# Fitting an antibody to a CopG family regulator

An arginine on a target loop meets this antibody's light chain through packing, a backbone hydrogen bond and a salt bridge all at once. It belongs to a mostly helical, acid-rich site on a CopG family transcriptional regulator from a Betaproteobacteria bacterium. All structures and binding outcomes here are computed, not measured.

Target: MNIGYVALTIPDDVVTWINGHFREIDRATAIGLLEDAVDEWDKPVEARLLRCLVIGARGDIDRLSDLVEELRIDNEDVILSGEYESRGGDLVKVRDLNEPLGDS

Starting antibody Fv: VH: EVQLVQSGPELKKPGASVKVSCKASGYTKYFIYMNWVRQAPGQGLEWMGWIHTRTGEPTYADDFKGRFVFSLDTSVSTAYLQISSLKAEDTAVYYCERYRSPDNWGQGTLVTVSS VL: DIQVTQSPSSLSASVGDRVTITCITSTDAGYGLNWYQQKPGKVPKLLISGADILEPGVPSRFSGSGSGTDFTLTISSLQPEDVATYYCLQRYSYTDTFGQGTKVEIK

Modelled complex:
């Protein structure tokens, strides 16, 4: 039984983030990219990773598409893109995306 | 790796039409927009618009509404730019481009319009 | 369409100089501004995306800053290979807009 895919919707905080940070013309496409990622994995995609995708994309739909494609290979760069920022050549953790986006 | 290969240079007379192709090798469904960019000789870059690769819906910059038409043939992974009623001022290099990291530009297609 | 004003239109600097190029958008562009380098006879190359994200393979002397309406590309120590025309591109609105370009030369 594939309860994960049927019961899992894109979390409300991620949807709210997309609506606040992506251009109106791109919002349906952004949702679709996340839904494709969830459907194409054989395992559940954690809310943390979905948050990393939308944070890392910085409102750019093409960047979101790149991050979703990267997630199919490895989640390390996706986590780095969402939780870390480069400061003077050093990666610094600036977010804990195990937490919902509206709280940070 | 995706590569964008454009059709060869065109020499046209005013009033004619031209169709530039941009074939994407290694097409993926994560390829959202194909952008078209013009560069007249000695001039800067001008964003002409894009076509949404999933819906086929074009968006044009204000200066390119009219004689410029974007289209797709997804069966051969190819985007097209058609310019009708060519004018001398349409002489330029036309690029297709998509955002990626790193970014991806076609090699450019020179269209020359002379009487 | 959003207007983008890039300045200066050209500049001449010595090797080792700090070079600053600015773009100002007519309305808020958030972080949606890219910087491109184009050398003569070549296709443009993306240097900076999202206002301040350095693209892979781009030397660390290049940096971007700003948000909203005011954006800056900085070359901390100009090198001979940096001779090029630089363009900003806003990607925040429903359409994109290039700045008019800045030609950088070595004096």
């Amino acid at each position: 039984m594939n309860i994960g895919y049927v019961a899992l919707t894109i979390p409300d905080d991620v949807v709210t983030w997309i609506n606040g940070h992506f251009r109106e013309i791109d919002r349906a496409t952004a949702i679709g990219l996340l839904e494709d990622a969830v459907d194409e994995w054989d395992k559940p995609v954690e809310a943390r990773l979905l948050r990393c995708l939308v944070i890392g994309a910085r409102g750019d739909i093409d960047r979101l598409s790149d991050l979703v494609e990267e997630l199919r290979i490895d989640n390390e760069d996706v986590i780095l893109s969402g939780e870390y920022e480069s400061r003077g050549g050093d990666l610094v953790k600036v977010r804990d995306l195990n937490e919902p986006l509206g709280d940070s | 790796e995706v590569q964008l290969v454009q059709s060869g240079p065109e020499l046209k007379k005013p009033g004619a039409s031209v169709k530039v192709s941009c074939k994407a090798s290694g097409y993926t469904k994560y390829f959202i927009y194909m952008n078209w960019v013009r560069q007249a000789p000695g001039q800067g870059l001008e964003w002409m618009g894009w076509i949404h690769t999933r819906t086929g819906e074009p968006t044009y910059a204000d200066d390119f509404k009219g004689r410029f038409v974007f289209s797709l043939d997804t069966s051969v992974s190819t985007a097209y730019l058609q310019i009708s009623s060519l004018k001398a001022e349409d002489t330029a290099v036309y690029y297709c481009e998509r955002y990626r990291s790193p970014d991806n530009w076609g090699q450019g297609t020179l269209v020359t319009v002379s009487s | 369409d959003i207007q983008v004003t890039q300045s200066p239109s050209s500049l001449s600097a010595s090797v080792g100089d700090r070079v600053t190029i600015t773009c100002i958008t007519s309305t808020d562009a958030g972080y949606g501004l890219n910087w491109y380098q184009q050398k003569p006879g070549k296709v443009p190359k993306l240097l900076i995306s999202g206002a301040d994200i350095l693209e892979p393979g781009v030397p660390s002397r290049f940096s971007g800053s700003g948000s909203g309406t005011d954006f800056t590309l900085t070359i901390s120590s100009l090198q001979p290979e940096d001779v090029a025309t630089y363009y900003c591109l806003q990607r925040y609105s429903y359409t994109d807009t290039f700045g008019q370009g800045t030609k950088v030369e070595i004096k």

Numbering is sequential along each chain. Binder residues carry VH or VL, and unprefixed residues belong to the target. Each variant is built on, and compared with, the template: the best design so far.

## VH I32H and VL I53P

Problem: Is predicted binding lost with VH I32H and VL I53P?

Solution: Yes, it declines. VH I32 rests against T29, L33 and I61, and VL I53 against R58 and R63. The variant cannot be placed reliably, but either a polar ring in a greasy patch or a backbone-restricting proline could be responsible.

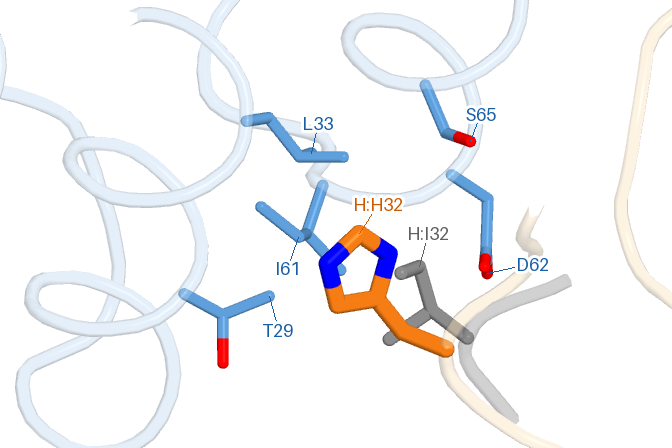
VH I32H overlaid on the template's pose near T29, L33 and I61, with the old side chain gray, the new one orange and target residues blue. The close-ups each come from a single predicted structure, whose polar contacts are dashed; a bond that most other predictions lack is treated as absent in the text.

## VH W50Y

Problem: Does VH W50Y disrupt the modelled association?

Solution: Yes, association weakens. The tryptophan lies against R23. The tyrosine's placement is uncertain, but its smaller ring may cover the arginine less well.

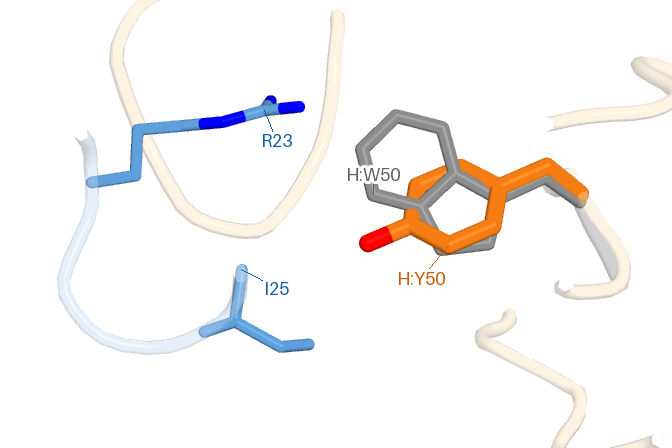
VH W50Y overlaid on the template's pose, with R23 and I25.

## VH R100K and VL Y94D

Problem: What is the impact of VH R100K and VL Y94D?

Solution: Predicted binding strength increases, and both enter the template. VH K100 keeps the salt bridges to D66 and E69. VL D94 trades the tyrosine's glancing contact with R23 for packing against I25, while VH Y99 gains contact with D66. Neither substitution can be credited alone.

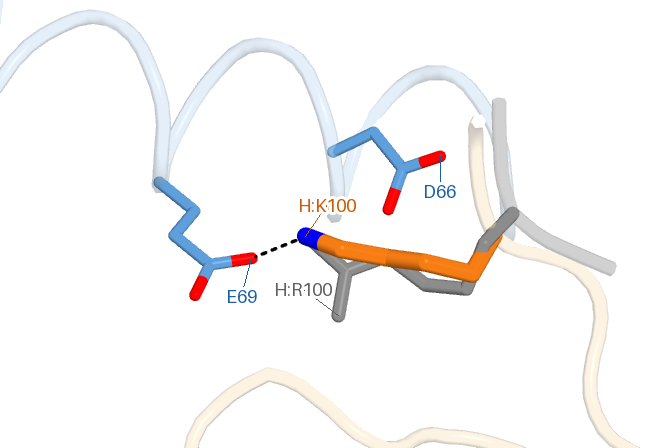
VH R100K with D66 and E69.

## VH I32L and VH Y33L

Problem: Would VH I32L and VH Y33L be expected to raise or lower binding?

Solution: Lower it, and by a lot. VH I32 contacts T29 and L33, while VH Y33 hydrogen-bonds to D26 and leans on I61. No dependable complex emerges, though leucine's inability to make that hydrogen bond may contribute.

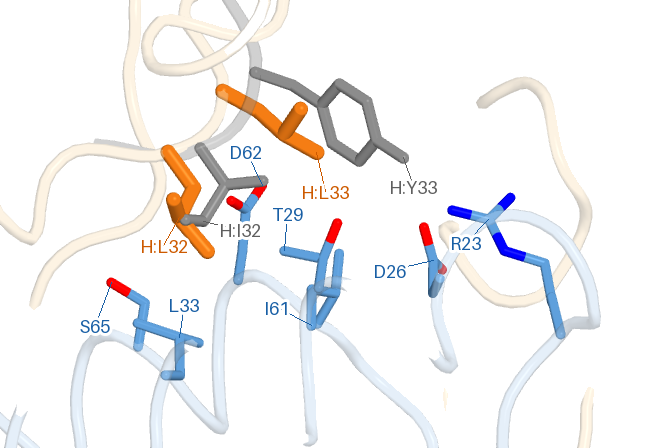
VH I32L and VH Y33L with D26, T29, L33 and I61.

## VL I53Q

Problem: Is predicted binding lost with VL I53Q?

Solution: Yes, it declines. Isoleucine lies against R58 and R63, whereas glutamine only grazes R58. A new contact between VH K29 and D36 does not compensate. The arginines' hydrocarbon stems probably prefer a nonpolar neighbor.

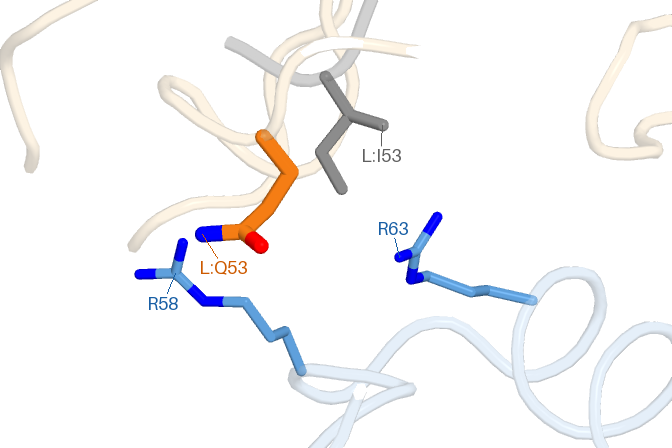
VL I53Q with R58 and R63.

## VH K29Y and VH S101N

Problem: Do VH K29Y and VH S101N disrupt the modelled association?

Solution: Yes, they do. The lysine's salt bridge to E40 disappears, and tyrosine finds no lasting partner. VH N101 brushes R63 where serine brushed D66. VH Y30 also loses V68, and VH K100 its bridge to E69, so weaker charge pairing is a plausible cause.

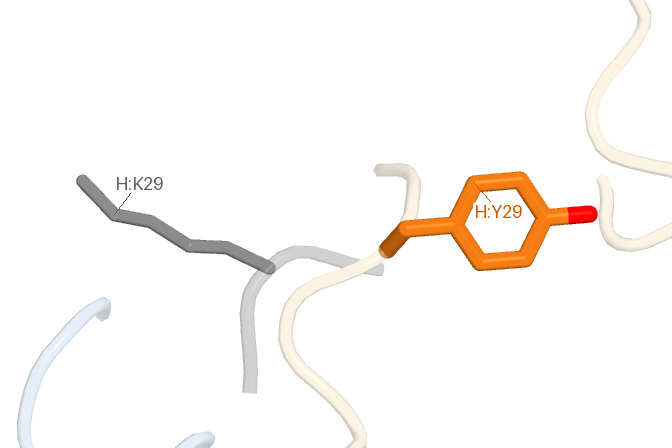
VH K29Y, with the old binder overlaid on the new pose and no target residue close enough to draw.

## VH Y27K and VL I53W

Problem: How do VH Y27K and VL I53W affect predicted binding strength?

Solution: It is about the same, so the template stays. VH K27 just reaches E69, where tyrosine had no stable contact. VL W53 keeps R63 and exchanges R58 for S81, and VL S49 gains a hydrogen bond to R63. These changes may balance out.

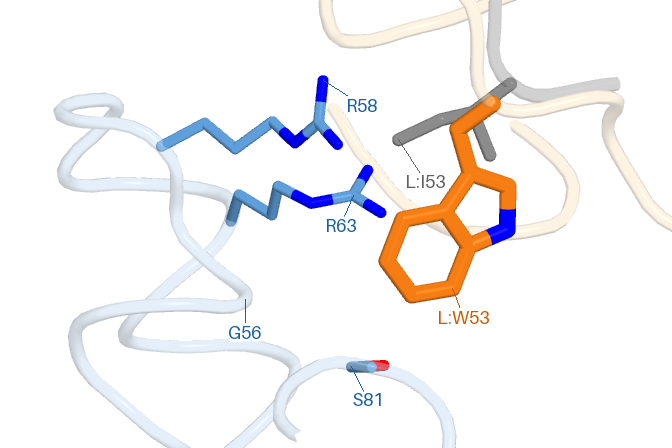
VL I53W with R58, R63 and S81.

## VL Y31E and VL D52L

Problem: Would VL Y31E and VL D52L be expected to raise or lower binding?

Solution: Lower it, most likely. R58 loses the tyrosine's packing, the aspartate's salt bridge and the backbone hydrogen bond from VL G50. Neither replacement engages the target consistently. In the heavy chain, VH Y99 releases D66 and VH K100 loses its bridge to E69.

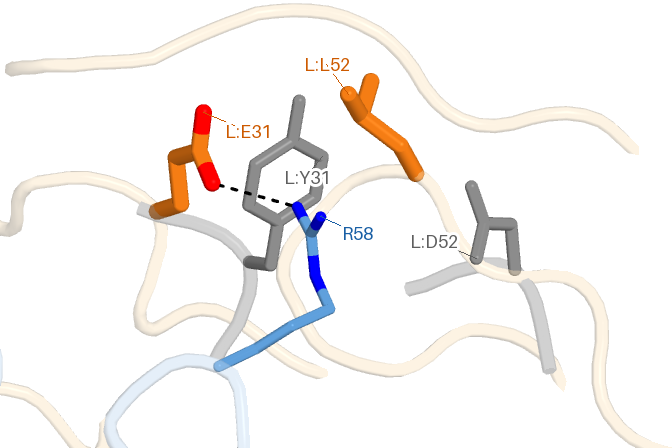
VL Y31E and VL D52L with R58.

## VH S101G and VL R91E

Problem: Is predicted binding lost with VH S101G and VL R91E?

Solution: Yes, it falls sharply. VH S101 only skims D66, but VL R91 forms salt bridges with D60 and D62. Glutamate would probably repel those acids, although the variant's geometry is unresolved and the glycine may also matter.

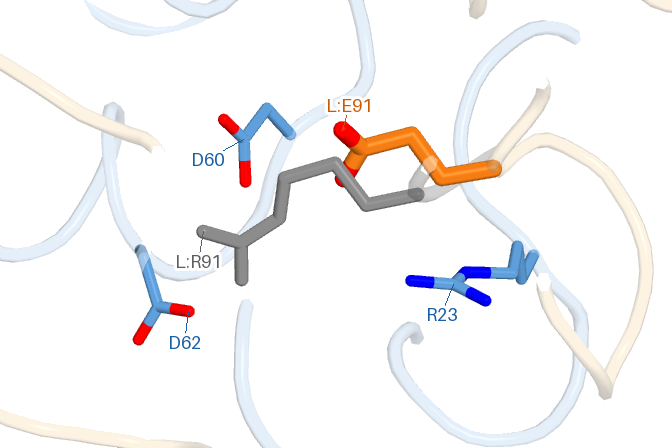
VL R91E with R23, D60 and D62.

## VH Y99S and VL D96E

Problem: Do VH Y99S and VL D96E disrupt the modelled association?

Solution: No, they promote it, and both are kept. Tyrosine's packing against D62, R63 and D66 shrinks to serine's light touch on D62. The salt bridge from VL D96 to R23 becomes a marginal contact. These thinner contacts do not explain the gain.

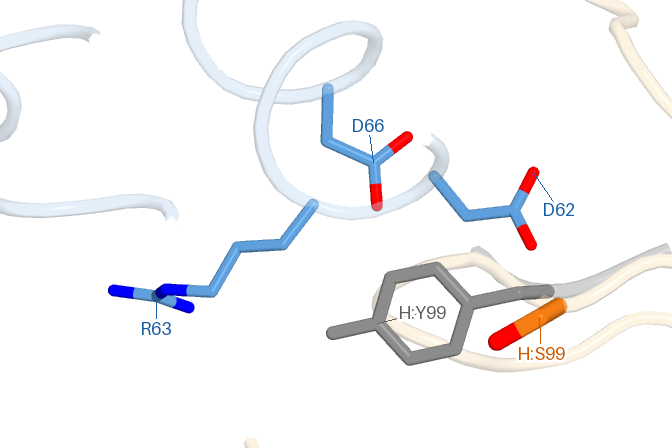
VH Y99S with D62, R63 and D66.

## VH Y30W and VH Y33K

Problem: What is the impact of VH Y30W and VH Y33K?

Solution: Predicted binding strength decreases greatly. VH W30 retains the tyrosine's contacts and adds L33 and D36. VH K33 gives up D26 and I61 for a salt bridge to D62, but sits near the positive R23, which loses contact with VH W50. The lysine looks the likelier culprit, though it is not tested alone.

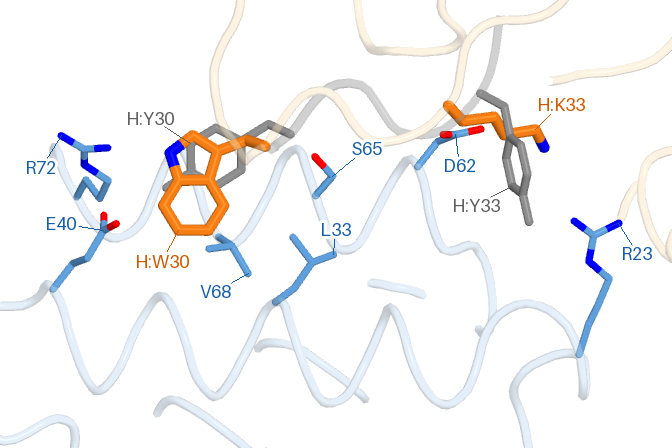
VH Y30W and VH Y33K with R23, L33, D62, V68 and R72.

## VH Y30E and VL Y92E

Problem: Would VH Y30E and VL Y92E be expected to raise or lower binding?

Solution: Neither; it likely stays about level, and the template is unchanged. VH Y30's packing against V68, E69 and R72 gives way to faint contacts with L33, S65 and E69. VL E92 grazes R23, as tyrosine did. VH K29 trades its E40 bridge for contact with E69. New hydrogen bonds, from VH K100 to S65 and VL D94 to the I25 backbone, may offset the losses.

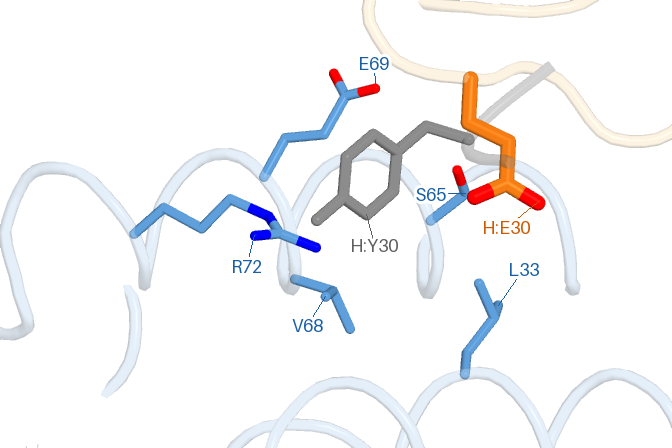
VH Y30E with L33, S65, V68, E69 and R72.

## VL G50E and VL D94W

Problem: Is predicted binding lost with VL G50E and VL D94W?

Solution: Yes, it drops steeply. The backbone of VL G50 hydrogen-bonds to R58, and VL D94 sits against I25. Larger side chains may crowd either spot, but no trustworthy arrangement is available to confirm this.

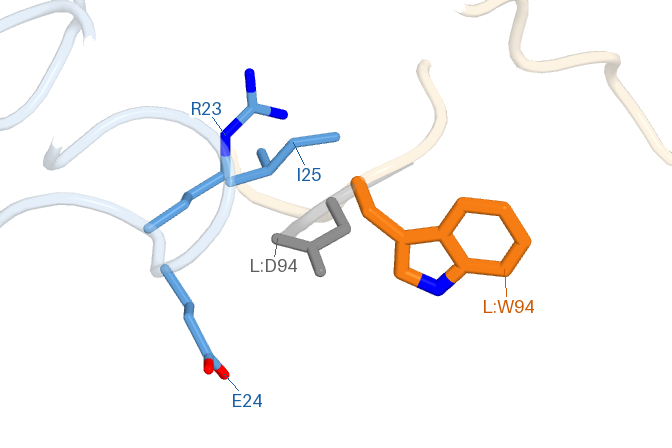
VL D94W with R23, E24 and I25.

## VH K29R and VL R91T

Problem: Do VH K29R and VL R91T disrupt the modelled association?

Solution: Yes, severely. VH K29 pairs with E40, and VL R91 with D60 and D62. The new contacts are uncertain, but VH R29 keeps its charge while VL T91 does not, again suggesting that those aspartates want a positive partner.

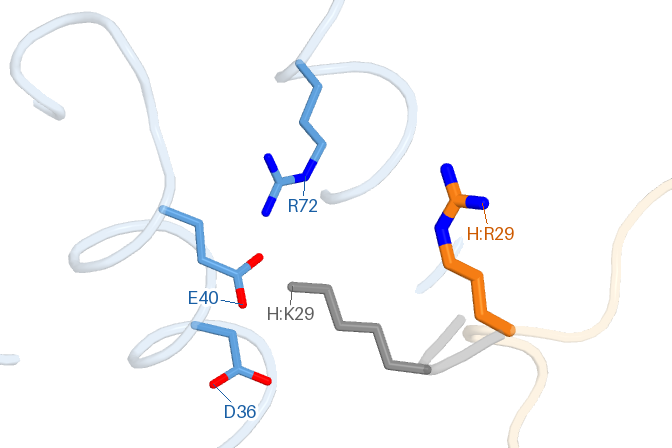
VH K29R overlaid on the template's pose, with D36, E40 and R72.

## VH Y30H

Problem: How does VH Y30H affect predicted binding strength?

Solution: It decreases. Histidine keeps the backbone hydrogen bond to S65 and adds a hydrogen bond to E69, but loses V68 and R72. The VH Y30E variant shed that packing without a net penalty, so the loss may matter only when nothing compensates.

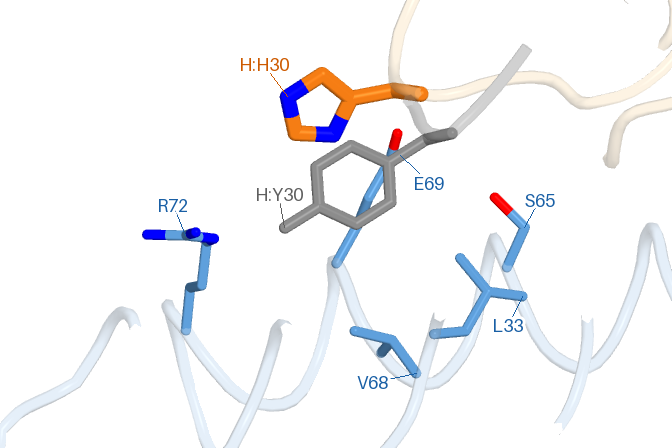
VH Y30H with S65, V68, E69 and R72.

## VH T53I

Problem: Would VH T53I be expected to raise or lower binding?

Solution: Raise it, most likely, and it joins the template. Neither residue holds a target contact, so the effect is presumably indirect. VH I32 gains packing against S65, and VH K29 no longer sits close to the like-charged R72.

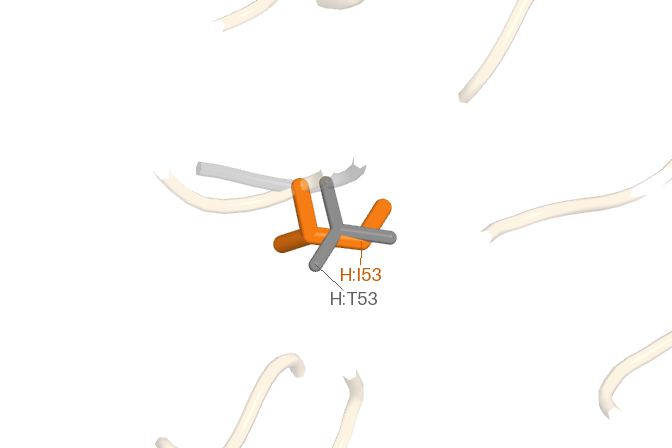
VH T53I, with no target residue close enough to draw.

## VH S99R and VL A51V

Problem: Is predicted binding lost with VH S99R and VL A51V?

Solution: No, it is gained, and both are kept. Arginine rests against D62, as serine does in the template, and neither VL A51 nor VL V51 engages the target. VH T59 now meets I25, and VL D94 hydrogen-bonds to the I25 backbone while nearing the negative E24. VH I32 loses I61. Added positive charge may suit this acidic patch, but the pairing leaves the credit undivided.

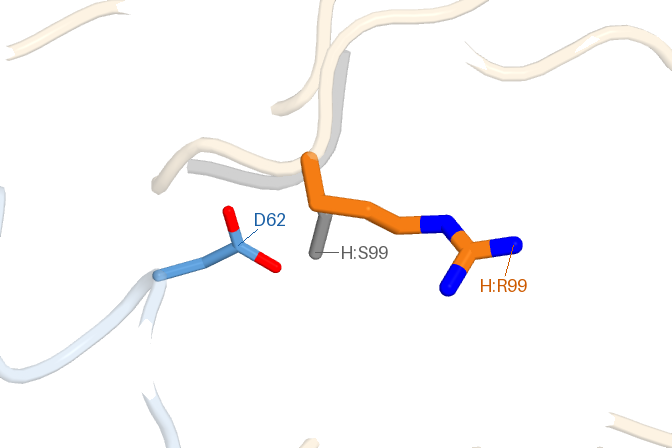
VH S99R with D62.

## The resulting design

The best design carries VH T53I, VH Y99R, VH R100K, VL A51V, VL Y94D and VL D96E. It is predicted to bind far better than the start, with moderate confidence in its interface.

Final sequence: VH: EVQLVQSGPELKKPGASVKVSCKASGYTKYFIYMNWVRQAPGQGLEWMGWIHIRTGEPTYADDFKGRFVFSLDTSVSTAYLQISSLKAEDTAVYYCERRKSPDNWGQGTLVTVSS VL: DIQVTQSPSSLSASVGDRVTITCITSTDAGYGLNWYQQKPGKVPKLLISGVDILEPGVPSRFSGSGSGTDFTLTISSLQPEDVATYYCLQRYSDTETFGQGTKVEIK

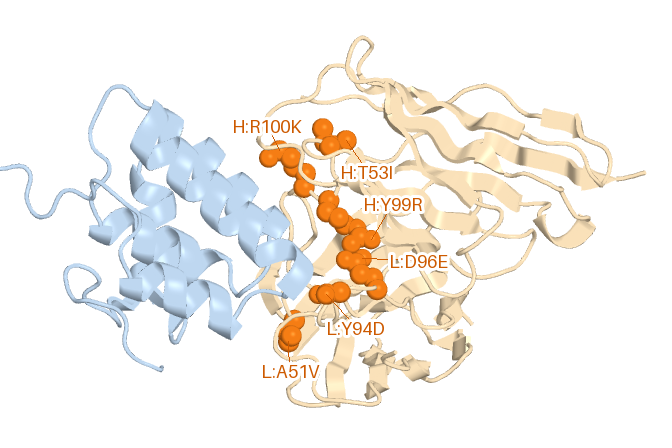
The final complex, with the target pale blue, the binder pale orange and side chains that differ from the start as orange spheres.

## What this target wants

The predictions favor positive side chains facing the target's acids: VH K29 at E40, VH K100 at D66 and E69, and VL R91 at D60 and D62. VH R54 also pairs with D36, though no variant tests it.

The target's arginines appear to want packing as well as charge pairing. R58 is held by aromatic VL Y31, acidic VL D52, nonpolar VL I53 and the VL G50 backbone. R23 takes the broad ring of VH W50 and, in the final model, a salt bridge from VL E96. Along the helices, the models favor VH I32 against T29 and L33, and VH Y33 bonding to D26. VH Y30 does better than histidine, although it is not indispensable.

Taken singly, a smaller ring replacing VH W50 and glutamine replacing VL I53 are changes to avoid. Paired substitutions also argue against removing the charge of VL R91, replacing VH Y33, stripping R58 of its partners, or enlarging VL G50 and VL D94 together. More contact does not always mean better predicted binding, and a position that does not grip the target, such as VH I53, can still help.